The starting design is a 63-residue minibinder that lays its second and third helices across a mostly β-strand surface of the head decoration protein from an Acidobacteriota bacterium.

Target sequence: MKLRAQREGLAIPATIVTANLPKDTLVSITADRTVDKAGVNAHAVGRVAVPSRTASGIGTIETRYKELVEIKGSGVLAAGAMVKLAAVDGTTGENVVVAWVSGTDGAERLYGVVWKGGASGATLEVLAF

Starting design: MKITKKEIRERVIELNKELGYTVTDDDADYLADLIYDTAKKVGDLEIESYDDDIKYFVKMYNN

Folding the sequences together gives this model.
């Protein structure tokens, strides 16, 4: 990939599985707060900004998303899962996310991708538009 | 005002203490370099506006 123009994106720390991935390598989520080089047909969430120096060490990625938020999930949601907004929590009024299912849910419903997953009812970390 | 590597290093040490982690001089130097290199991509930042991000780096490092 050759970058021709850039607007600054959200830069966040990440565990990067492959050491010394070149800057601007496209990456996809492989586990909680963890990325690696995006493979064939992978959902690329961003690119390497600062490489990790060791395998599964900490580096920095620049994401395609505008924000990283903490939000309640319903159902078990693993890192890399796509999510949509559900009905708000009837007791607290807080927003809740659930799985967004490719081929079933409309693209307009897509809110983001899970960065750190959790069990049903847990507070997740989500990369969102 | 621009954030400096020295400010980041001092904040890394403080945050490790606040969160109950120990940090070596080598780890503090490494984290400060990593965070500084990352912050340079954002431009002219003040330490206060980047504090939550620094804290997230510290948490990730000790995870």
């Amino acid at each position: 990939m050759k970058l021709r123009a850039q607007r600054e994106g959200l830069a966040i720390p990440a565990t990067i599985v492959t050491a010394n991935l070149p800057k601007d390598t496209l990456v996809s989520i492989t586990a909680d707060r963890t990325v690696d080089k995006a493979g064939v047909n992978a959902h690329a969430v961003g690119r390497v900004a600062v490489p990790s120096r060791t395998a599964s060490g900490i580096g920095t990625i620049e994401t395609r998303y505008k924000e990283l938020v903490e939000i309640k999930g319903s159902g078990v949601l693993a890192a890399g899962a796509m999510v949509k907004l559900a009905a708000v929590d009837g007791t607290t009024g807080e927003n809740v996310v659930v799985a967004w299912v490719s081929g079933t849910d409309g693209a307009e419903r897509l809110y983001g991708v899970v960065w750190k997953g959790g069990a049903s009812g847990a507070t997740l970390e989500v990369l969102a538009f | 005002m621009k954030i400096t590597k020295k400010e980041i290093r001092e904040r890394v040490i403080e945050l490790n203490k606040e969160l109950g982690y120990t940090v070596t001089d080598d780890d503090a130097d490494y984290l400060a370099d990593l965070i500084y290199d990352t912050a340079k991509k954002v431009g002219d930042l003040e330490i206060e506006s980047y504090d939550d991000d620094i804290k997230y780096f510290v948490k990730m490092y000790n995870n």

On helix 2, binder Y30, L34, T38 and K41 run along target R53, I58, V50, T60 and A49. On helix 3, binder Y56, F57 and M60 gather around target P13, and Y61 rests on target I58. All structures are modelled, and every verdict on binding is a prediction drawn from them, not a measurement. Substitutions are in the binder, and each mutant is compared with the parent, the best design up to that point.

L34F+M60E is a predicted loss. In the parent, L34 sits against target V50, I58 and G59, and M60 against target P13, A14 and R33. The mutant cannot be placed with confidence; a ring may crowd the first site, and a carboxylate may suit the largely nonpolar second one poorly.

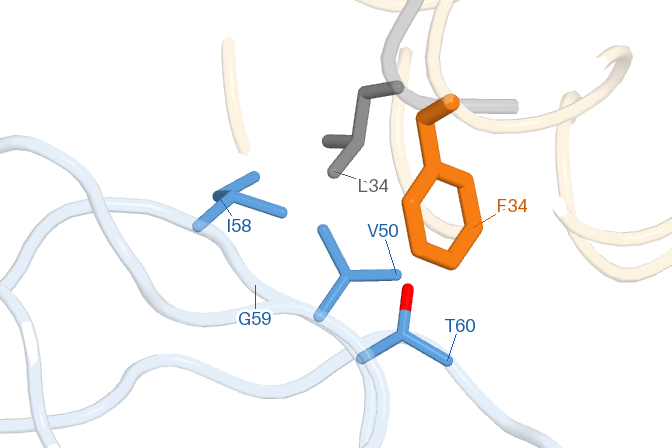
L34F overlaid on the parent's pose by target V50, I58, G59 and T60, with the old side chain gray, the new one orange and target residues blue. Each close-up shows one of several predicted models, with close polar atoms joined by dashes; the description keeps to bonds found in a majority of the models.

L34P+D37N+K41Q is predicted to be damaging, and no reliable pose emerges. Binder D37 only grazed target V50, and glutamine removes a positive charge near target K23. Proline, however, replaces a well-packed leucine and probably disrupts helix 2.

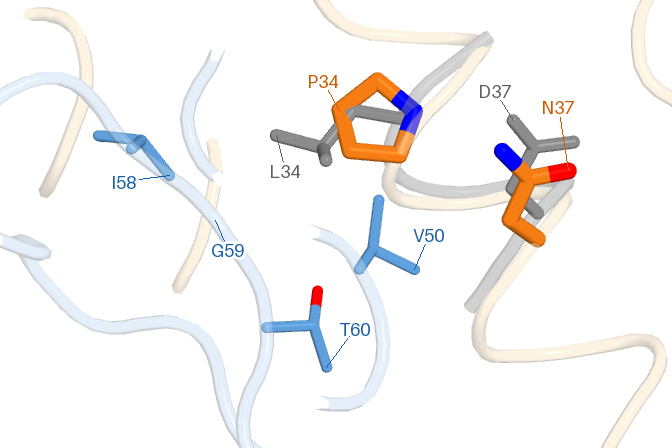
L34P and D37N overlaid on the parent's pose, beside target V50, I58, G59 and T60.

L34Y+D37G also gives a predicted loss, with the binder's position uncertain. Tyrosine may be too large for the leucine's place over target G59, and glycine tends to destabilize a helix.

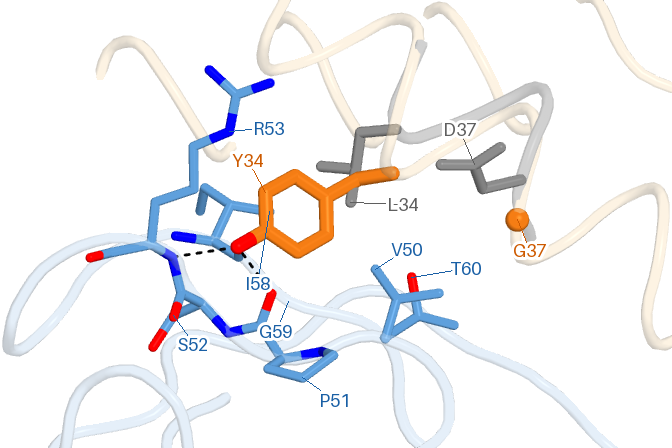
L34Y and D37G near target V50, R53, I58 and G59.

Y30H+Y56N+F57Q is predicted to be damaging. Parent Y30 hydrogen-bonds to the backbone of target I58, while Y56 bonds to target R33, W115 and E125 and joins F57 in covering target P13. No dependable pose remains, perhaps because two amides make a poor cover for proline.

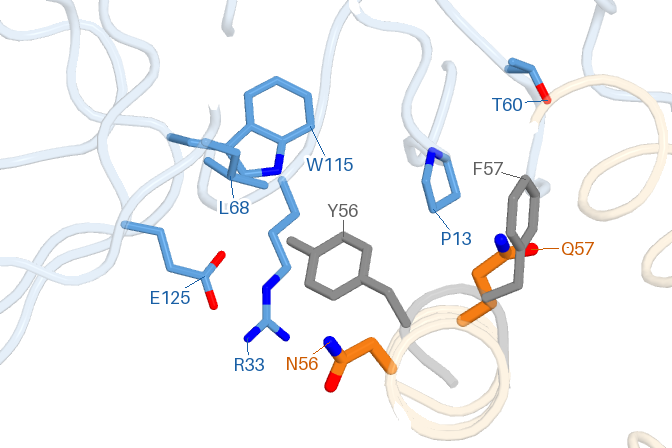
Y56N and F57Q with target P13, R33, T60, L68, W115 and E125.

T38N+Y56I brings a predicted loss and an unresolved pose. Binder T38 both packs against and hydrogen-bonds to target T60, a fit asparagine may not reproduce. Isoleucine also lacks the hydroxyl of Y56, and the two effects cannot be separated.

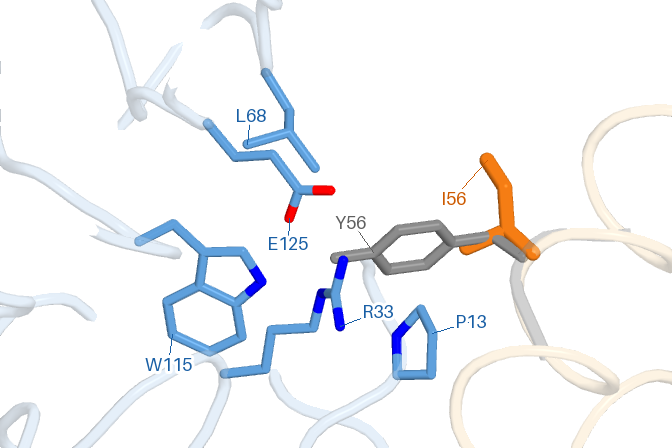
Y56I among target P13, R33, L68, W115 and E125.

For Y30F+Y56H+N63H the prediction is a loss, without a trustworthy pose. Phenylalanine keeps the ring of Y30 but cannot hydrogen-bond to the target backbone, and histidine is shorter and more polar than Y56. Binder N63 had only brushed target R33.

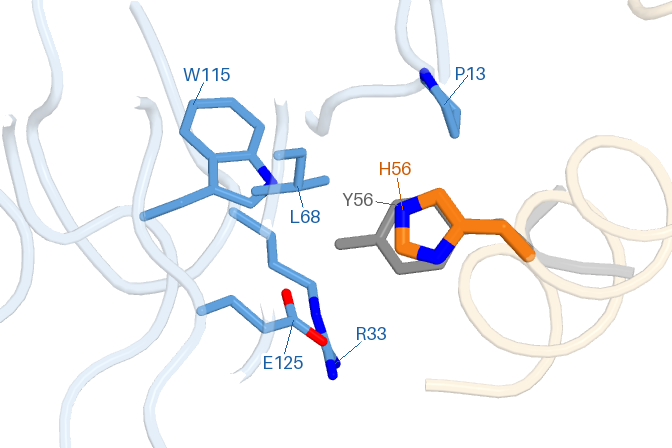
Y56H with target P13, R33, L68, W115 and E125.

Y30V+L34Q+V42S is predicted to be damaging, and the model finds no convincing placement. Binder V42 hardly reached target E8, so the likelier causes are the missing tyrosine and a polar amide facing target V50 and I58.

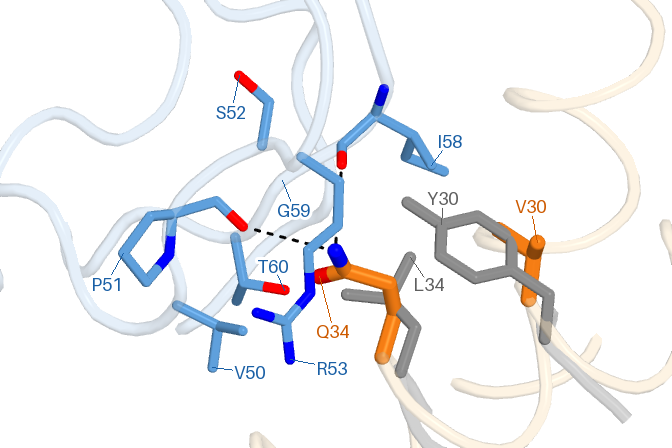
L34Q and Y30V beside target V50, R53, I58 and G59.

Y30E+L34E+Y61A is a predicted loss. All three original side chains touch target I58, through its backbone or by packing. Two carboxylates and a methyl group would leave it little nonpolar cover, which may be why no firm pose is found.

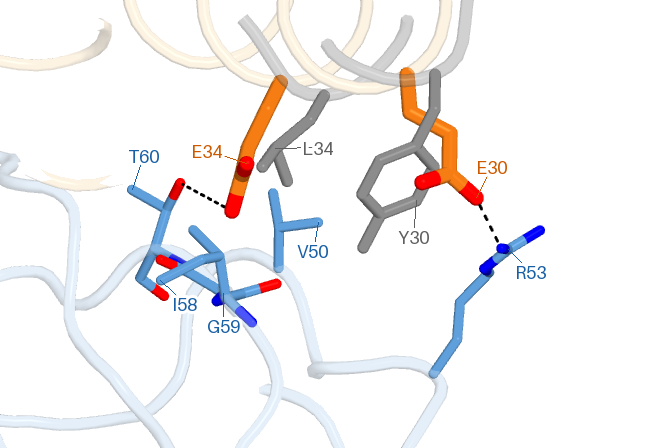
L34E and Y30E near target V50, R53, I58, G59 and T60.

K41E+Y56M+F57Y gives a large predicted gain and becomes the parent. Where K41 put a positive charge beside target K23, E41 forms salt bridges with target K23 and R47, although target D24 is also close. M56 gives up the tyrosine's hydrogen bonds and packs against target I12 and P13. Y57 stays on that proline and adds a hydrogen bond to target T60.

The pose shifts as well: binder Y30 now packs against target I58, and binder D33 forms a salt bridge with target R53. The charge reversal is an appealing explanation, but no substitution is tested alone.

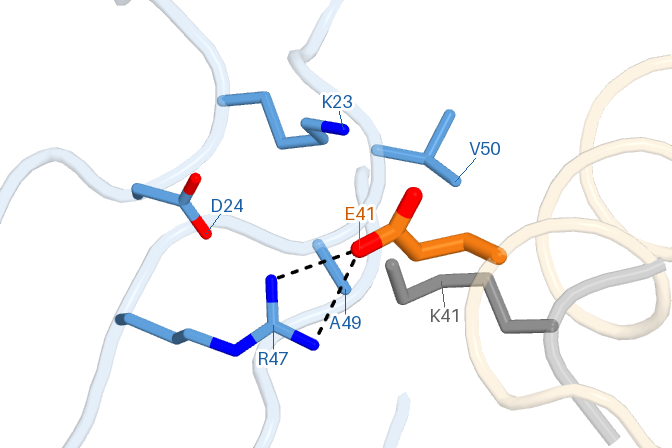
K41E with target K23, D24, R47, A49 and V50, the old binder overlaid on the new pose.

L34F+E41Q is a large predicted loss, with no credible pose. Neutral glutamine cannot keep the salt bridges to target K23 and R47, and phenylalanine again puts a ring where leucine fitted. Either could be responsible.

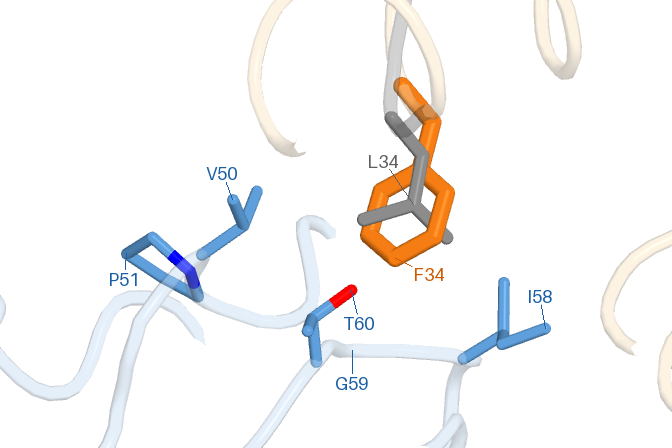
L34F by target V50, P51, I58, G59 and T60.

Y30V+D33E+K59W is predicted to be damaging. V30 only skims target I58, losing the tyrosine's hydrogen bond and its packing on target R53. E33 keeps the negative charge but not the salt bridge to that arginine. W59 makes new contacts with target R33 and E125, apparently too little to compensate, and binder M60 slips off target T15.

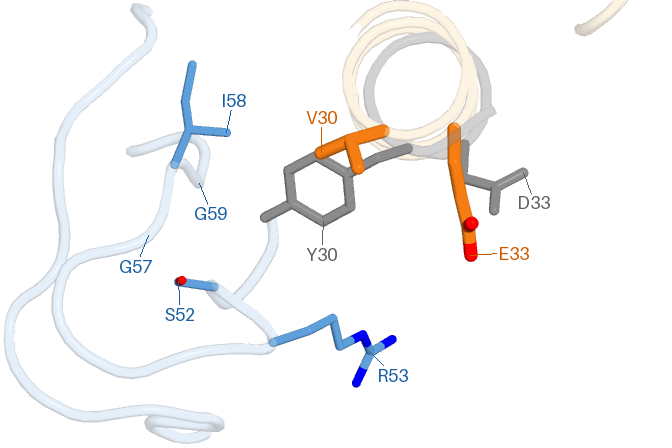
Y30V and D33E beside target S52, R53, G57, I58 and G59.

A large predicted loss follows from L34F+M56T+Y57E, whose placement is unreliable. Besides the extra bulk at binder position 34, two side chains covering target P13 become smaller and more polar, which probably weakens the hold of helix 3.

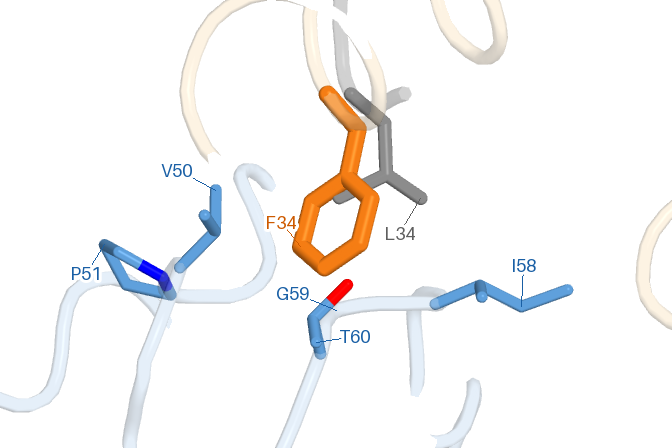
L34F overlaid on the parent's pose near target V50, P51, I58, G59 and T60.

D53Q+Y57I+Y61L is a predicted loss. I57 and L61 still pack against target P13 and I58 respectively, but the hydrogen bond from Y57 to target T60 is gone. The pose shifts, and binder D33 stops packing against target R53. Two new links, from Q53 to the backbone of target A11 and from binder K59 to target E70, seem not to make up the difference.

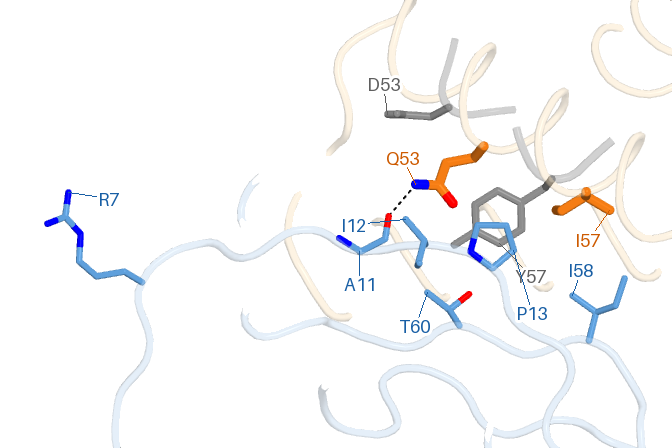
Y57I and D53Q with target R7, A11, I12, P13, I58 and T60.

Y30F+L34Y+Y57F is predicted to be severely damaging and leaves the pose undetermined. It removes the two hydroxyls able to bond to the target's I58 backbone and to target T60, while enlarging the side chain over target G59.

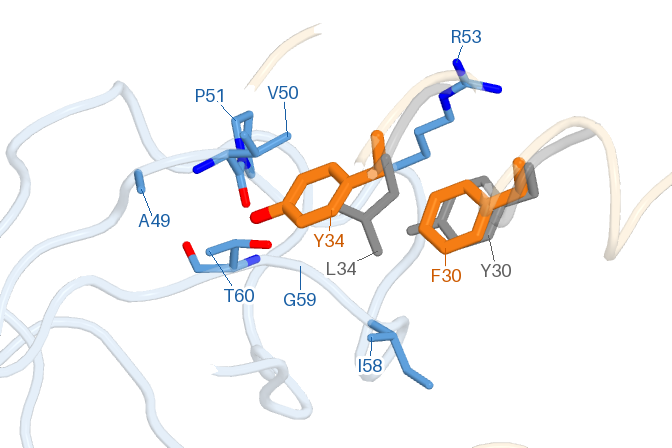
L34Y and Y30F overlaid on the parent's pose, with target V50, R53, I58, G59 and T60.

D37F+D53W produces a large predicted loss. In this parent D37 packs against target V50, whereas F37 scarcely meets it, and W53 only grazes target A11. Binder Y30 loses its packing on target I58, and E41 its salt bridge to target R47. The rings may unsettle helix 2, though the contacts do not show how.

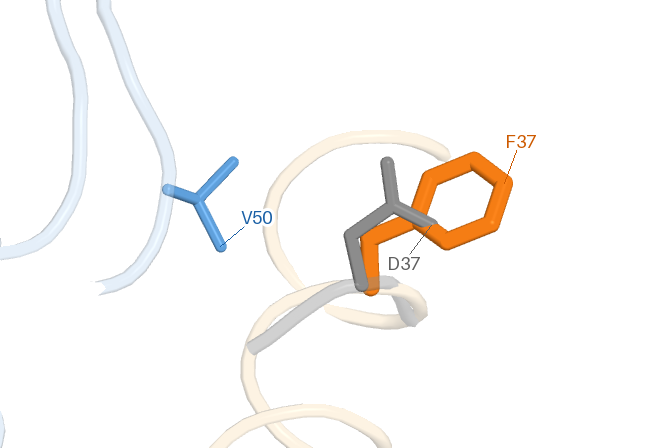
D37F next to target V50.

T38M+M60T+Y61A is predicted to be highly damaging, with no secure pose. Methionine cannot supply the hydroxyl that T38 offers target T60. Threonine probably falls short of the span of M60, which touches target P13, A14, T15, R33 and I58, and alanine uncovers I58 further.

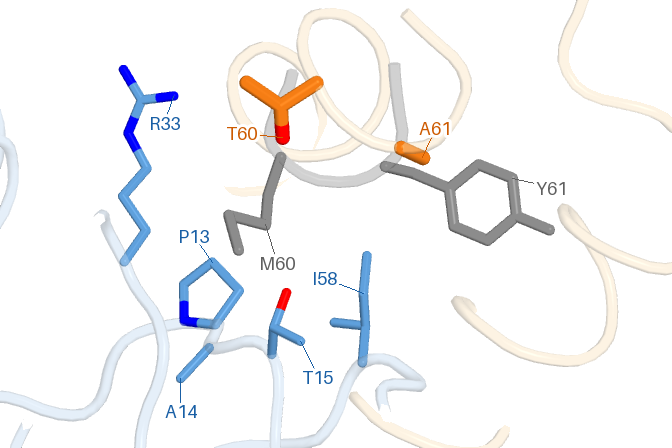
M60T and Y61A overlaid on the parent's pose by target P13, A14, T15, R33 and I58.

L34V+D53S is predicted to be tolerated, about level with the parent, which is kept. V34 touches target G59 but no longer V50 or I58, and neither aspartate nor serine at binder position 53 makes a lasting contact. Position 34 seems to accept a smaller aliphatic side chain more readily than a ring or a polar group.

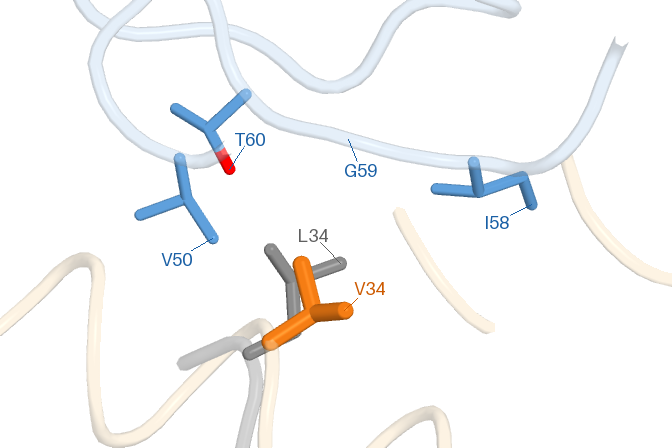
L34V with target V50, I58, G59 and T60.

V42M+M60F is a predicted gain and is carried forward. V42 made only glancing contact with target R7 and A11, while the longer M42 packs against target A11 and E62. F60 keeps the methionine's contacts with target P13, A14, R33 and I58, but not T15. Added reach and a broad, rigid ring could both help, and their shares are unknown.

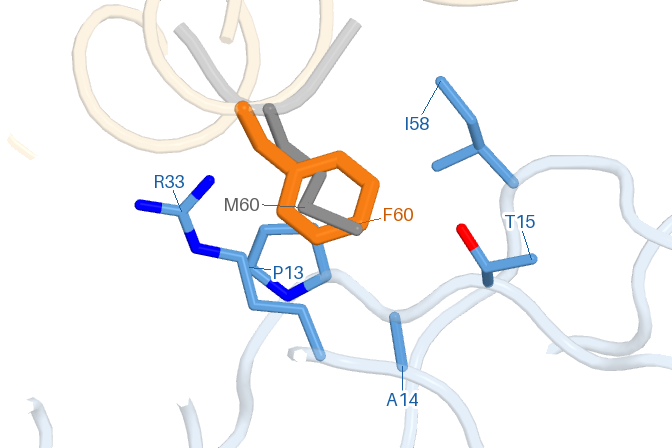
M60F among target P13, A14, T15, R33 and I58.

The best design overall is K41E+V42M+Y56M+F57Y+M60F, a large predicted gain over the start with a confidently modelled interface.

Final design: MKITKKEIRERVIELNKELGYTVTDDDADYLADLIYDTAKEMGDLEIESYDDDIKMYVKFYNN

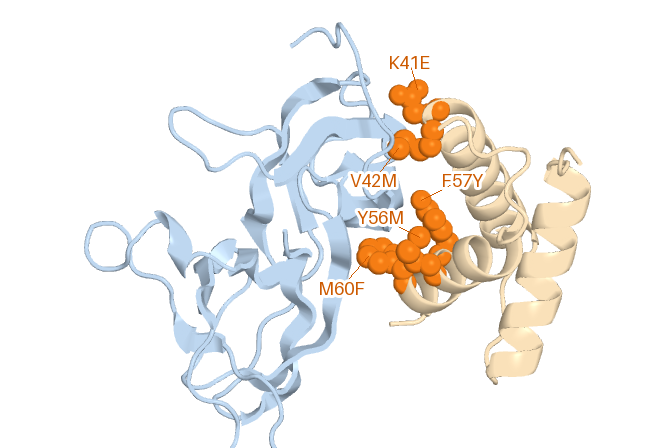
The final complex, with the target pale blue, the binder pale orange and side chains that differ from the start as orange spheres.

The predictions favor a binder that covers two neighboring nonpolar patches on this target. Around target V50, I58 and G59, they favor a modest aliphatic side chain at binder position 34, leucine or valine, flanked by Y30 and Y61. Around target P13, they favor sizeable hydrophobic side chains, here M56, Y57 and F60, with M42 extending the contact to target A11.

The favored polar contacts are specific. Binder Y30 hydrogen-bonds to the target backbone at R53 and I58, and binder T38 and Y57 bond to target T60. Acidic residues meet the basic rim, with binder E41 facing target K23 and R47, and binder D33 facing target R53.

The predictions argue against aromatic, polar or proline residues at binder position 34, small polar or acidic residues over target P13, removal of those hydroxyls, and bulky rings added at binder positions 37 and 53. Every mutant combines several substitutions, so these preferences are inferred from patterns across mutants.